Q: What chemical problem does this site pose?

A: The target, a winged helix-turn-helix transcriptional regulator, presents a long, mostly helical surface where hydrophobic side chains lie among charged ones. A binder must cover the former while accommodating the latter. The structures and binding outcomes here are all predicted, with no affinity measurements behind them.

Q: The target sequence is: MNTDVFAAVANPTRREILEAVRDEPRSVTELTALFDLSRPAVSEHLRILRLAGLVREEPQGQRRIYHLEPAPLAELGEWLHPFERYWRDRLGDLARTLDDITEPDTEAQPDTATEHETRPRNGDQR

The starting minibinder is: SAVERRKARTMKEYAKYGTHLNQLRYAVKETIKSIEKKDYEIALFYAKLALETAKKVKAEQPHLAGIMDGAEKLFKDVAAWLEEMDFVKKAQ

Computed backbone of the complex, before any changes:
């Protein structure tokens, strides 16, 4: 997989641009109207996406129309999918850790092991 | 949308848990369930909710800071992965 794809989609704005281009091909002018970004900022995002292979440009007179290239996204999905078990396992470990927390309280669930360790038994009274 | 209605119902249910620690327990388990269902948008919602709730638990119960710091790091990483999974699903 092209490593530039990861960097390109890590930015939330570029992900939104890709969704807009998926919905229909768009010019820079149309994208600036959809987002709160300057024209140079949109053009820079599109350059990054184009170099990563995620969009292609089509000349249309003096304008360029950007089209989604879906294959790098399918490859990204295949790369990401195997991590699901890893994350589920880590989340499961956390869930068990959280379930084991006993909140300190004067009466709700006293820690009897702590009481035994802090209470001298015979040494106190002899 | 159906997703937005589900998020709204979740926030009402979330408020019924009497402590932020119990809220966090709930959010962690719901993140796992949503991932298992491949519902990455809802999983991301719970993951972000869990992240913010862990910060509240840490503020209220500083003796749990070690566990909460670990939870915050985990949910930041999980949320980043979920954002990409959700994006890939929606973009295709």
């Amino acid at each position: 997989m092209n490593t530039d794809v990861f960097a390109a989609v890590a930015n939330p704005t570029r992900r939104e641009i890709l969704e807009a281009v998926r919905d229909e091909p768009r010019s820079v002018t149309e994208l600036t109207a959809l987002f709160d970004l300057s024209r140079p900022a949109v053009s820079e995002h599109l350059r990054i996406l184009r170099l990563a292979g995620l969009v292609r440009e089509e000349p249309q007179g003096q304008r360029r129309i950007y089209h989604l290239e879906p294959a790098p996204l399918a490859e990204l999905g295949e790369w990401l999918h195997p991590f699901e078990r890893y994350w589920r396992d880590r989340l499961g470990d956390l869930a068990r850790t959280l379930d084991d927390i006993t909140e300190p309280d004067t009466e709700a669930q006293p820690d009897t092991a702590t009481e035994h360790e802090t209470r001298p038994r015979n040494g106190d009274q002899r | 949308s159906a997703v937005e209605r589900r998020k709204a119902r979740t926030m009402k249910e979330y408020a019924k848990y009497g402590t932020h620690l119990n809220q966090l327990r709930y959010a962690v388990k719901e993140t796992i369930k949503s991932i298992e269902k491949k519902d990455y948008e809802i999983a991301l919602f719970y993951a972000k909710l869990a992240l913010e709730t862990a910060k509240k638990v840490k503020a209220e119960q500083p003796h749990l800071a070690g566990i909460m710091d670990g939870a915050e790091k985990l949910f930041k990483d999980v949320a980043a992965w979920l954002e990409e999974m959700d994006f890939v699903k929606k973009a295709q």

What happens in the mutant taking binder glycine 18 to proline?

A: Gly18 lies in a loop, with no steady target contact. The substitution is predicted to be neutral. Proline restricts the backbone but makes no lasting contact either, although binder Glu36 gains a salt bridge to target Arg88 elsewhere. The starting sequence remains the working design, the best so far, on which each mutant is built and judged.

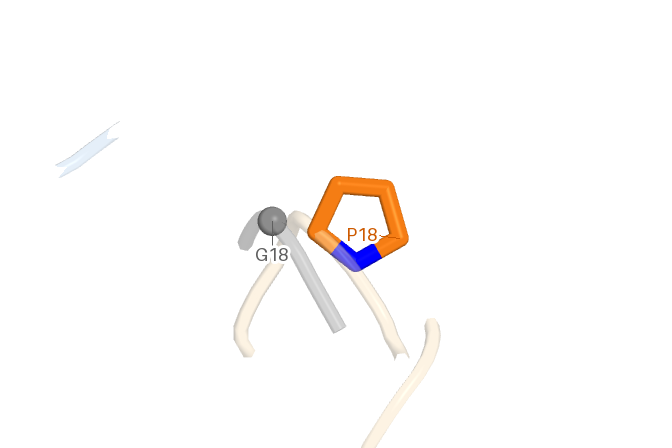
Glycine 18 to proline, with the old residue gray and the new orange; target residues, blue in these close-ups, are too distant to appear. Only one of the repeated predictions is pictured each time, with dashes for its possible hydrogen bonds; the text goes by what most predictions agree on, which may be fewer bonds.

Q: What about isoleucine 32 to leucine?

A: Ile32, in the binder's second helix, packs against target Leu91. The mutant ranks about level with the working design. Leucine keeps that contact and adds target Arg88, while binder Glu84 pairs with target Arg15. The two isomers probably cover this patch similarly well.

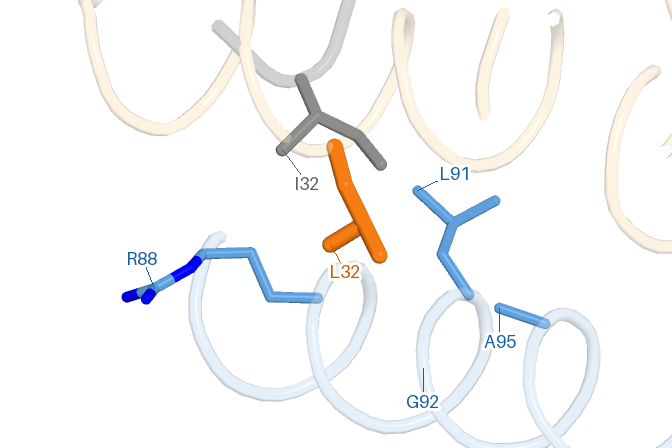
Isoleucine 32 to leucine, beside target Arg88, Leu91, Gly92 and Ala95.

Q: And leucine 21 to tryptophan, in the same helix?

A: Leu21 rests on target Ile101 and Glu103. No appreciable change in affinity is expected. The larger ring also reaches target Leu98 and Pro104, and neighboring contacts rearrange: binder Arg25, for instance, trades its hydrogen bonds to the target backbone for a salt bridge with target Asp99. Gains and losses may cancel.

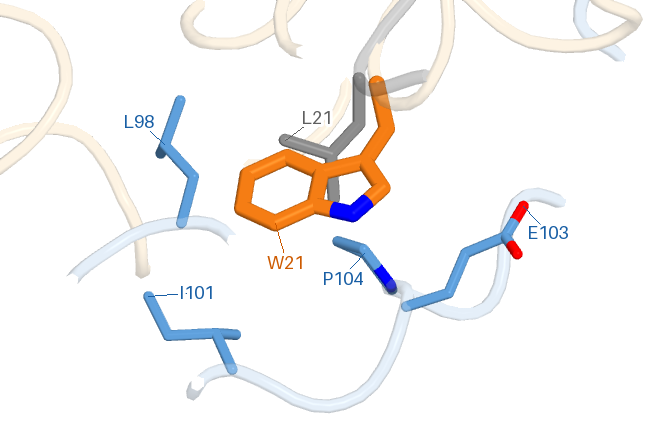
Leucine 21 to tryptophan near target Leu98, Ile101, Glu103 and Pro104, with the old binder laid onto the new pose.

Q: How does glutamate 36 to arginine fare?

A: Glu36, also in the second helix, only grazes target Arg88. The predicted effect is neutral. The new arginine packs against Arg88 despite their like charges, perhaps because water screens the repulsion.

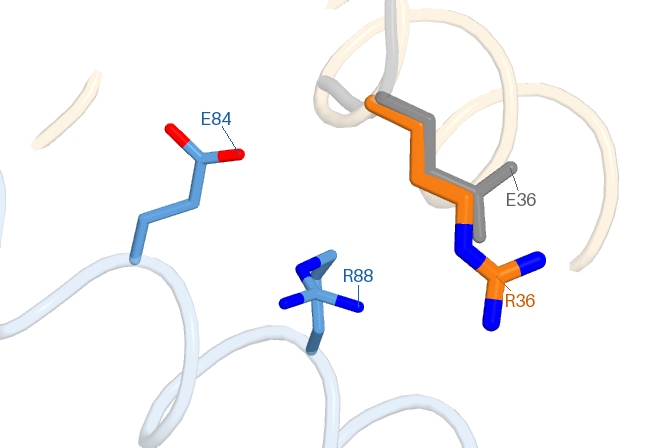
Glutamate 36 to arginine, near target Glu84 and Arg88.

Q: What does lysine 29 to serine do?

A: From the same helix, Lys29 forms a salt bridge with target Asp99. The ranking hardly moves. Serine loses the bridge, while binder Glu36 and Glu84 pair with target Arg88 and Arg15, respectively. Either these compensate or the original bridge contributes little.

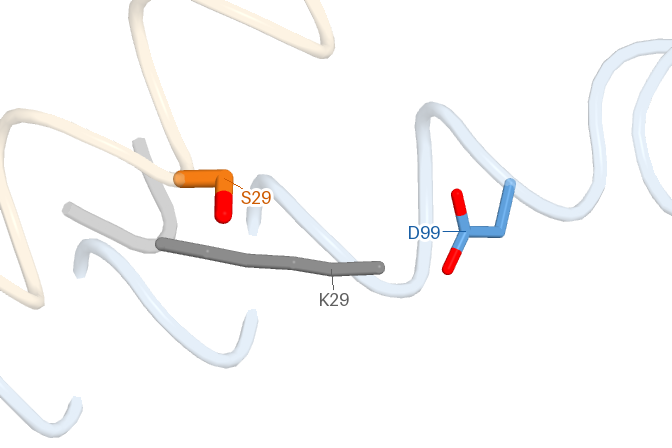
Lysine 29 to serine, with target Asp99.

Q: What about alanine 91 to methionine?

A: Ala91, near the end of the binder's fourth helix, brushes target Arg22, Leu68 and Leu73. The substitution is expected to enhance affinity, and this mutant becomes the working design. Methionine packs against all of those, plus target Leu18 and Glu19. Its long, flexible side chain probably fills space that alanine leaves open among the leucines and the carbon stems of the charged residues.

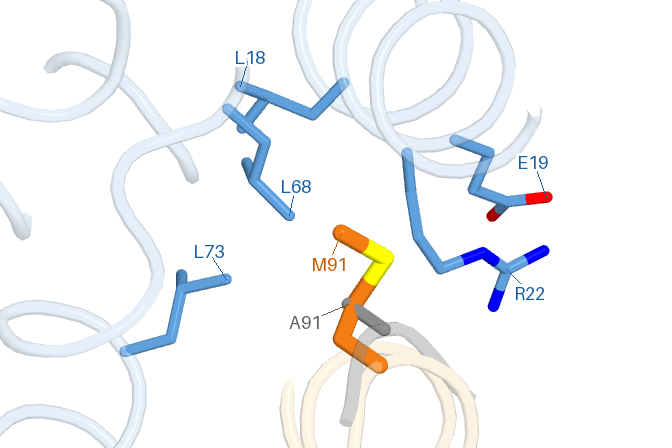
Alanine 91 to methionine, among target Leu18, Glu19, Arg22, Leu68 and Leu73.

Q: And leucine 74 to methionine?

A: Leu74, earlier in that helix, lies against target Trp87, Arg90, Leu91 and Leu94. This is predicted to be neutral. Methionine keeps the same partners, suggesting that either hydrophobic side chain suits the patch.

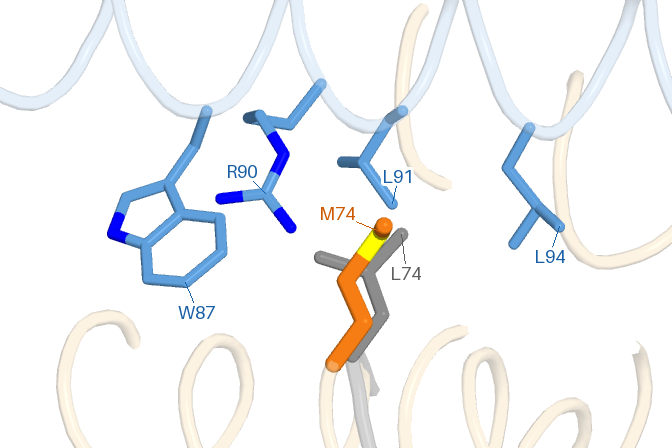
Leucine 74 to methionine, against target Trp87, Arg90, Leu91 and Leu94.

Q: How does threonine 19 to histidine compare?

A: Thr19 is a binder loop residue with no persistent target partner. There is neither a predicted gain nor a predicted loss. Histidine finds no steady partner either, which likely explains the indifference.

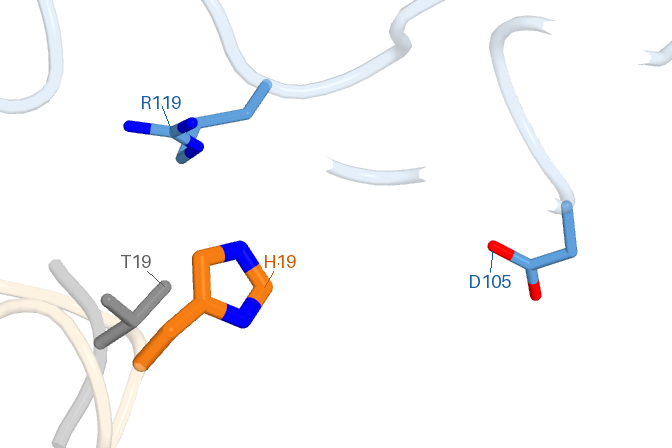
Threonine 19 to histidine, with target Asp105 and Arg119.

Q: What happens with phenylalanine 87 to glutamate?

A: Phe87, in the binder's fourth helix, packs against target Val9, Arg15, Leu18 and Glu19. The predicted effect is strongly negative, so phenylalanine stays. Of those partners, glutamate retains only the like-charged Glu19, and binder Lys90 loses its backbone hydrogen bond to target Arg22. Lost hydrophobic packing and charge repulsion probably both matter, though this mutant cannot separate them.

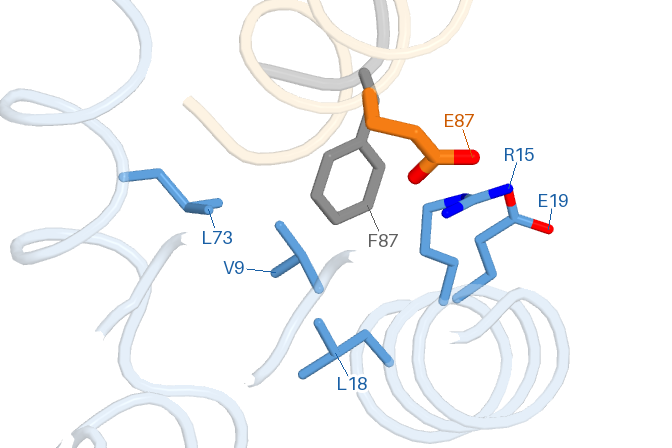
Phenylalanine 87 to glutamate, near target Val9, Arg15, Leu18, Glu19 and Leu73.

Q: And methionine 68 to leucine?

A: Met68, in the same helix, makes only glancing contact with target Leu98. The mutant ranks about the same. Leucine is equally peripheral, which may be why. Elsewhere, binder Arg25 pairs with target Asp99 and binder Val28 loses contact with target Leu94.

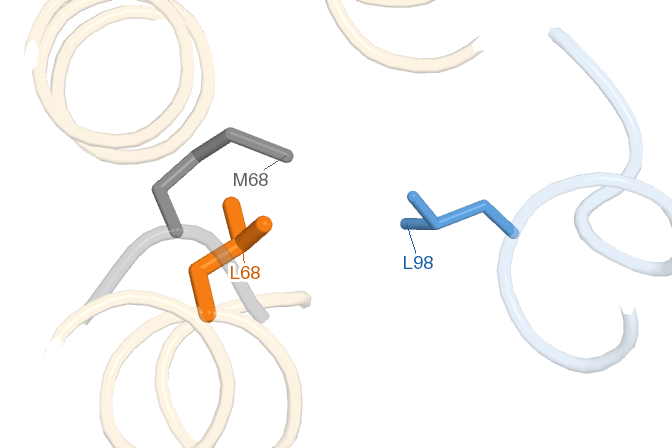
Methionine 68 to leucine, beside target Leu98.

Q: What about the binder's glutamate 84 to leucine?

A: This fourth-helix glutamate packs against target Leu80. The substitution is predicted to be beneficial and joins Met91 in the working design. Leucine keeps Leu80 and adds target Val9. A nonpolar side chain likely suits these neighbors better than a carboxylate, which is costly to pull away from water.

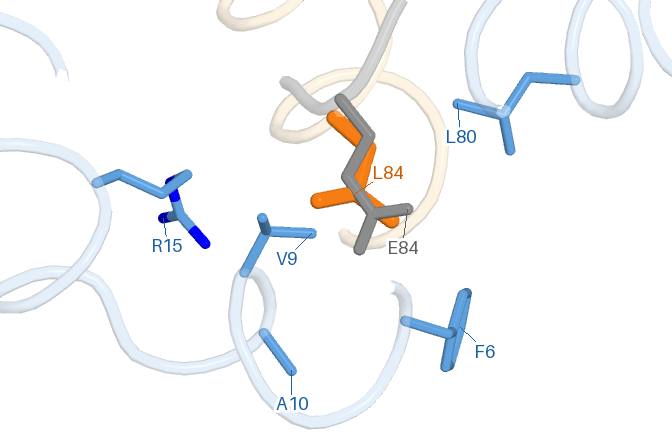
Binder glutamate 84 to leucine, near target Phe6, Val9, Ala10, Arg15 and Leu80.

Q: How does glutamate 36 to aspartate fare?

A: In the current working design, Glu36 lightly touches target Glu84 and Arg88. The predicted effect is neutral. Aspartate forms a salt bridge with Arg88, the pose shifts, and binder Ile32 also meets Arg88. Since arginine here is neutral too, charge at this position seems to matter little.

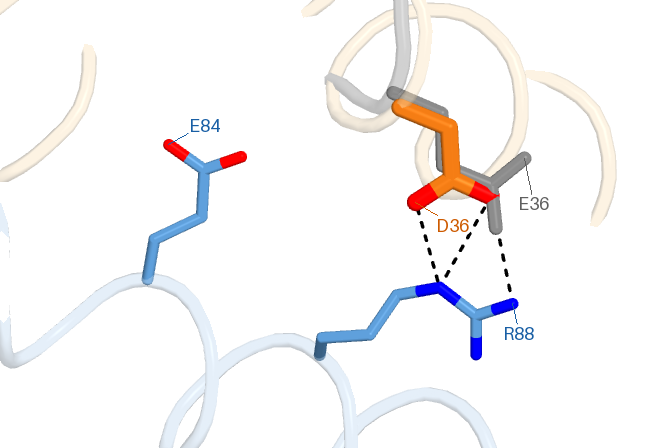
Glutamate 36 to aspartate, near target Glu84 and Arg88.

Q: What does aspartate 77 to lysine do?

A: Asp77, in the binder's fourth helix, leans on target Trp87. Affinity is expected to stay much the same. Lysine leans on the same ring, so the contact apparently tolerates either charge. Small changes elsewhere include binder Trp81 packing on target Leu80 and binder Met85 leaving target His81.

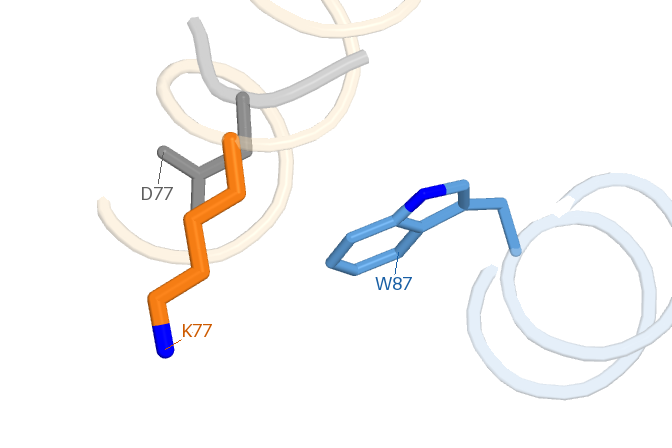
Aspartate 77 to lysine, beside target Trp87.

Q: And leucine 84 to serine?

A: Binder Leu84 sits against target Val9 and Leu80. The result is a predicted loss, and leucine is retained. Serine only skims target Phe6 and Leu80. Together with the glutamate comparison, this suggests that the position needs hydrophobic bulk, beyond simply being uncharged.

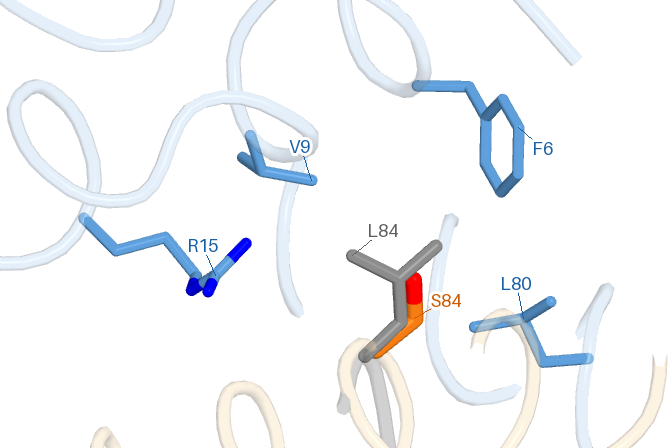
Leucine 84 to serine, near target Phe6, Val9, Arg15 and Leu80.

Q: What about methionine 91 to glycine?

A: Binder Met91 nestles among target Leu18, Glu19, Arg22, Leu68 and Leu73. This is expected to reduce affinity sharply, so methionine stays. Glycine keeps just a faint contact with Arg22; binder Phe87 also loses target Val9, while binder Leu84 picks up target Arg15. As with alanine, the space is probably left unfilled, and glycine may also loosen the helix.

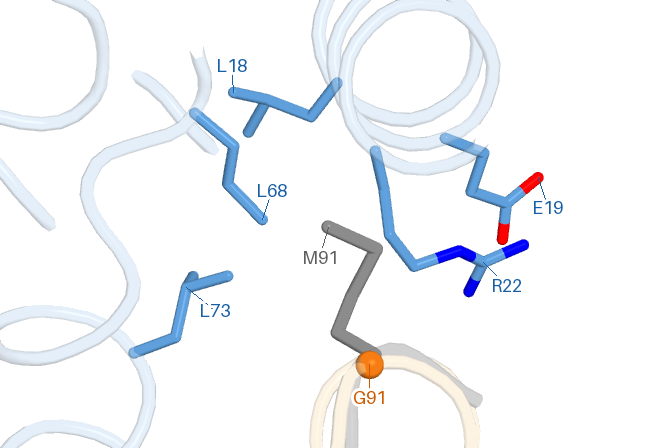
Methionine 91 to glycine, among target Leu18, Glu19, Arg22, Leu68 and Leu73.

Q: How does tyrosine 14 to leucine compare?

A: Tyr14, in the binder's first helix, has no lasting contact with the target. The ranking is essentially unchanged. Leucine also stays clear, consistent with a position outside the interface.

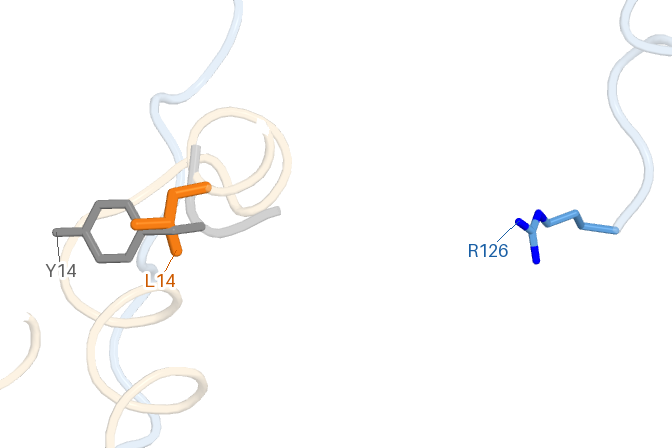
Tyrosine 14 to leucine, with target Arg126.

Q: And leucine 21 to lysine?

A: In the working design, binder Leu21 packs against target Ile101. The substitution is predicted to be neutral. Lysine keeps that contact, presumably through its carbon chain. Binder Arg25 and Tyr40 lose hydrogen bonds to the target, while binder Lys29 and Glu36 gain packing contacts. With tryptophan also tolerated, this position looks permissive.

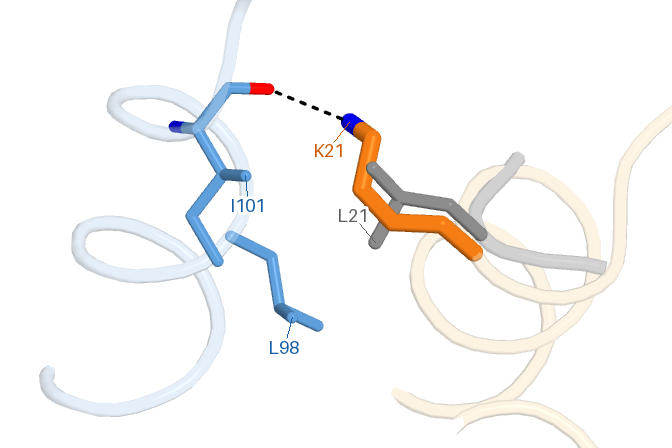
Leucine 21 to lysine, near target Leu98 and Ile101.

Q: Which design comes out best overall?

A: The one carrying alanine 91 to methionine and glutamate 84 to leucine. It ranks far higher than the start, and its interface is predicted with confidence.

Its sequence is: SAVERRKARTMKEYAKYGTHLNQLRYAVKETIKSIEKKDYEIALFYAKLALETAKKVKAEQPHLAGIMDGAEKLFKDVAAWLELMDFVKKMQ

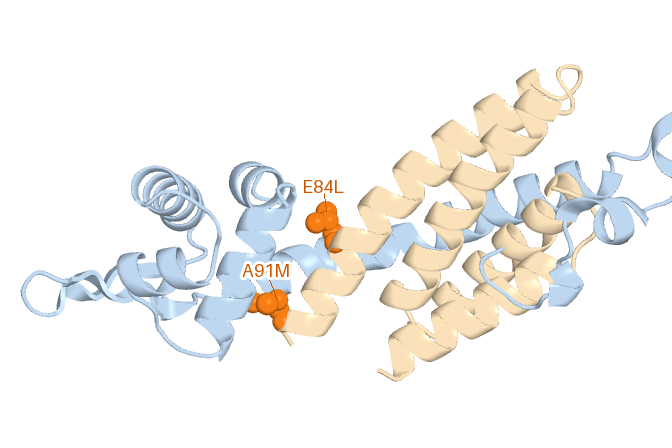
The final complex, with the target pale blue, the binder pale orange and the substituted side chains, Leu84 and Met91, as orange spheres.

Q: What does this target want from a binder?

A: The predictions favor substantial hydrophobic side chains near the end of the binder's fourth helix: leucine at 84 against target Val9 and Leu80, phenylalanine at 87 against target Val9, Arg15, Leu18 and Leu73, and methionine at 91 reaching target Leu18, Leu68 and Leu73.

The modelled interface continues with binder Leu74, Val78 and Trp81 around target Trp87, and binder Leu24, Val28 and Ile32 along target Leu91, Leu94 and Leu98. Similar hydrophobic residues are tolerated at 32 and 74; the others in this group are untested. Charge changes at binder positions 21, 29, 36 and 77 make little predicted difference, as do the substitutions away from the interface.

The predictions argue against glutamate or serine at binder position 84, alanine or glycine at 91, and a negative charge replacing the ring at 87, beside target Glu19.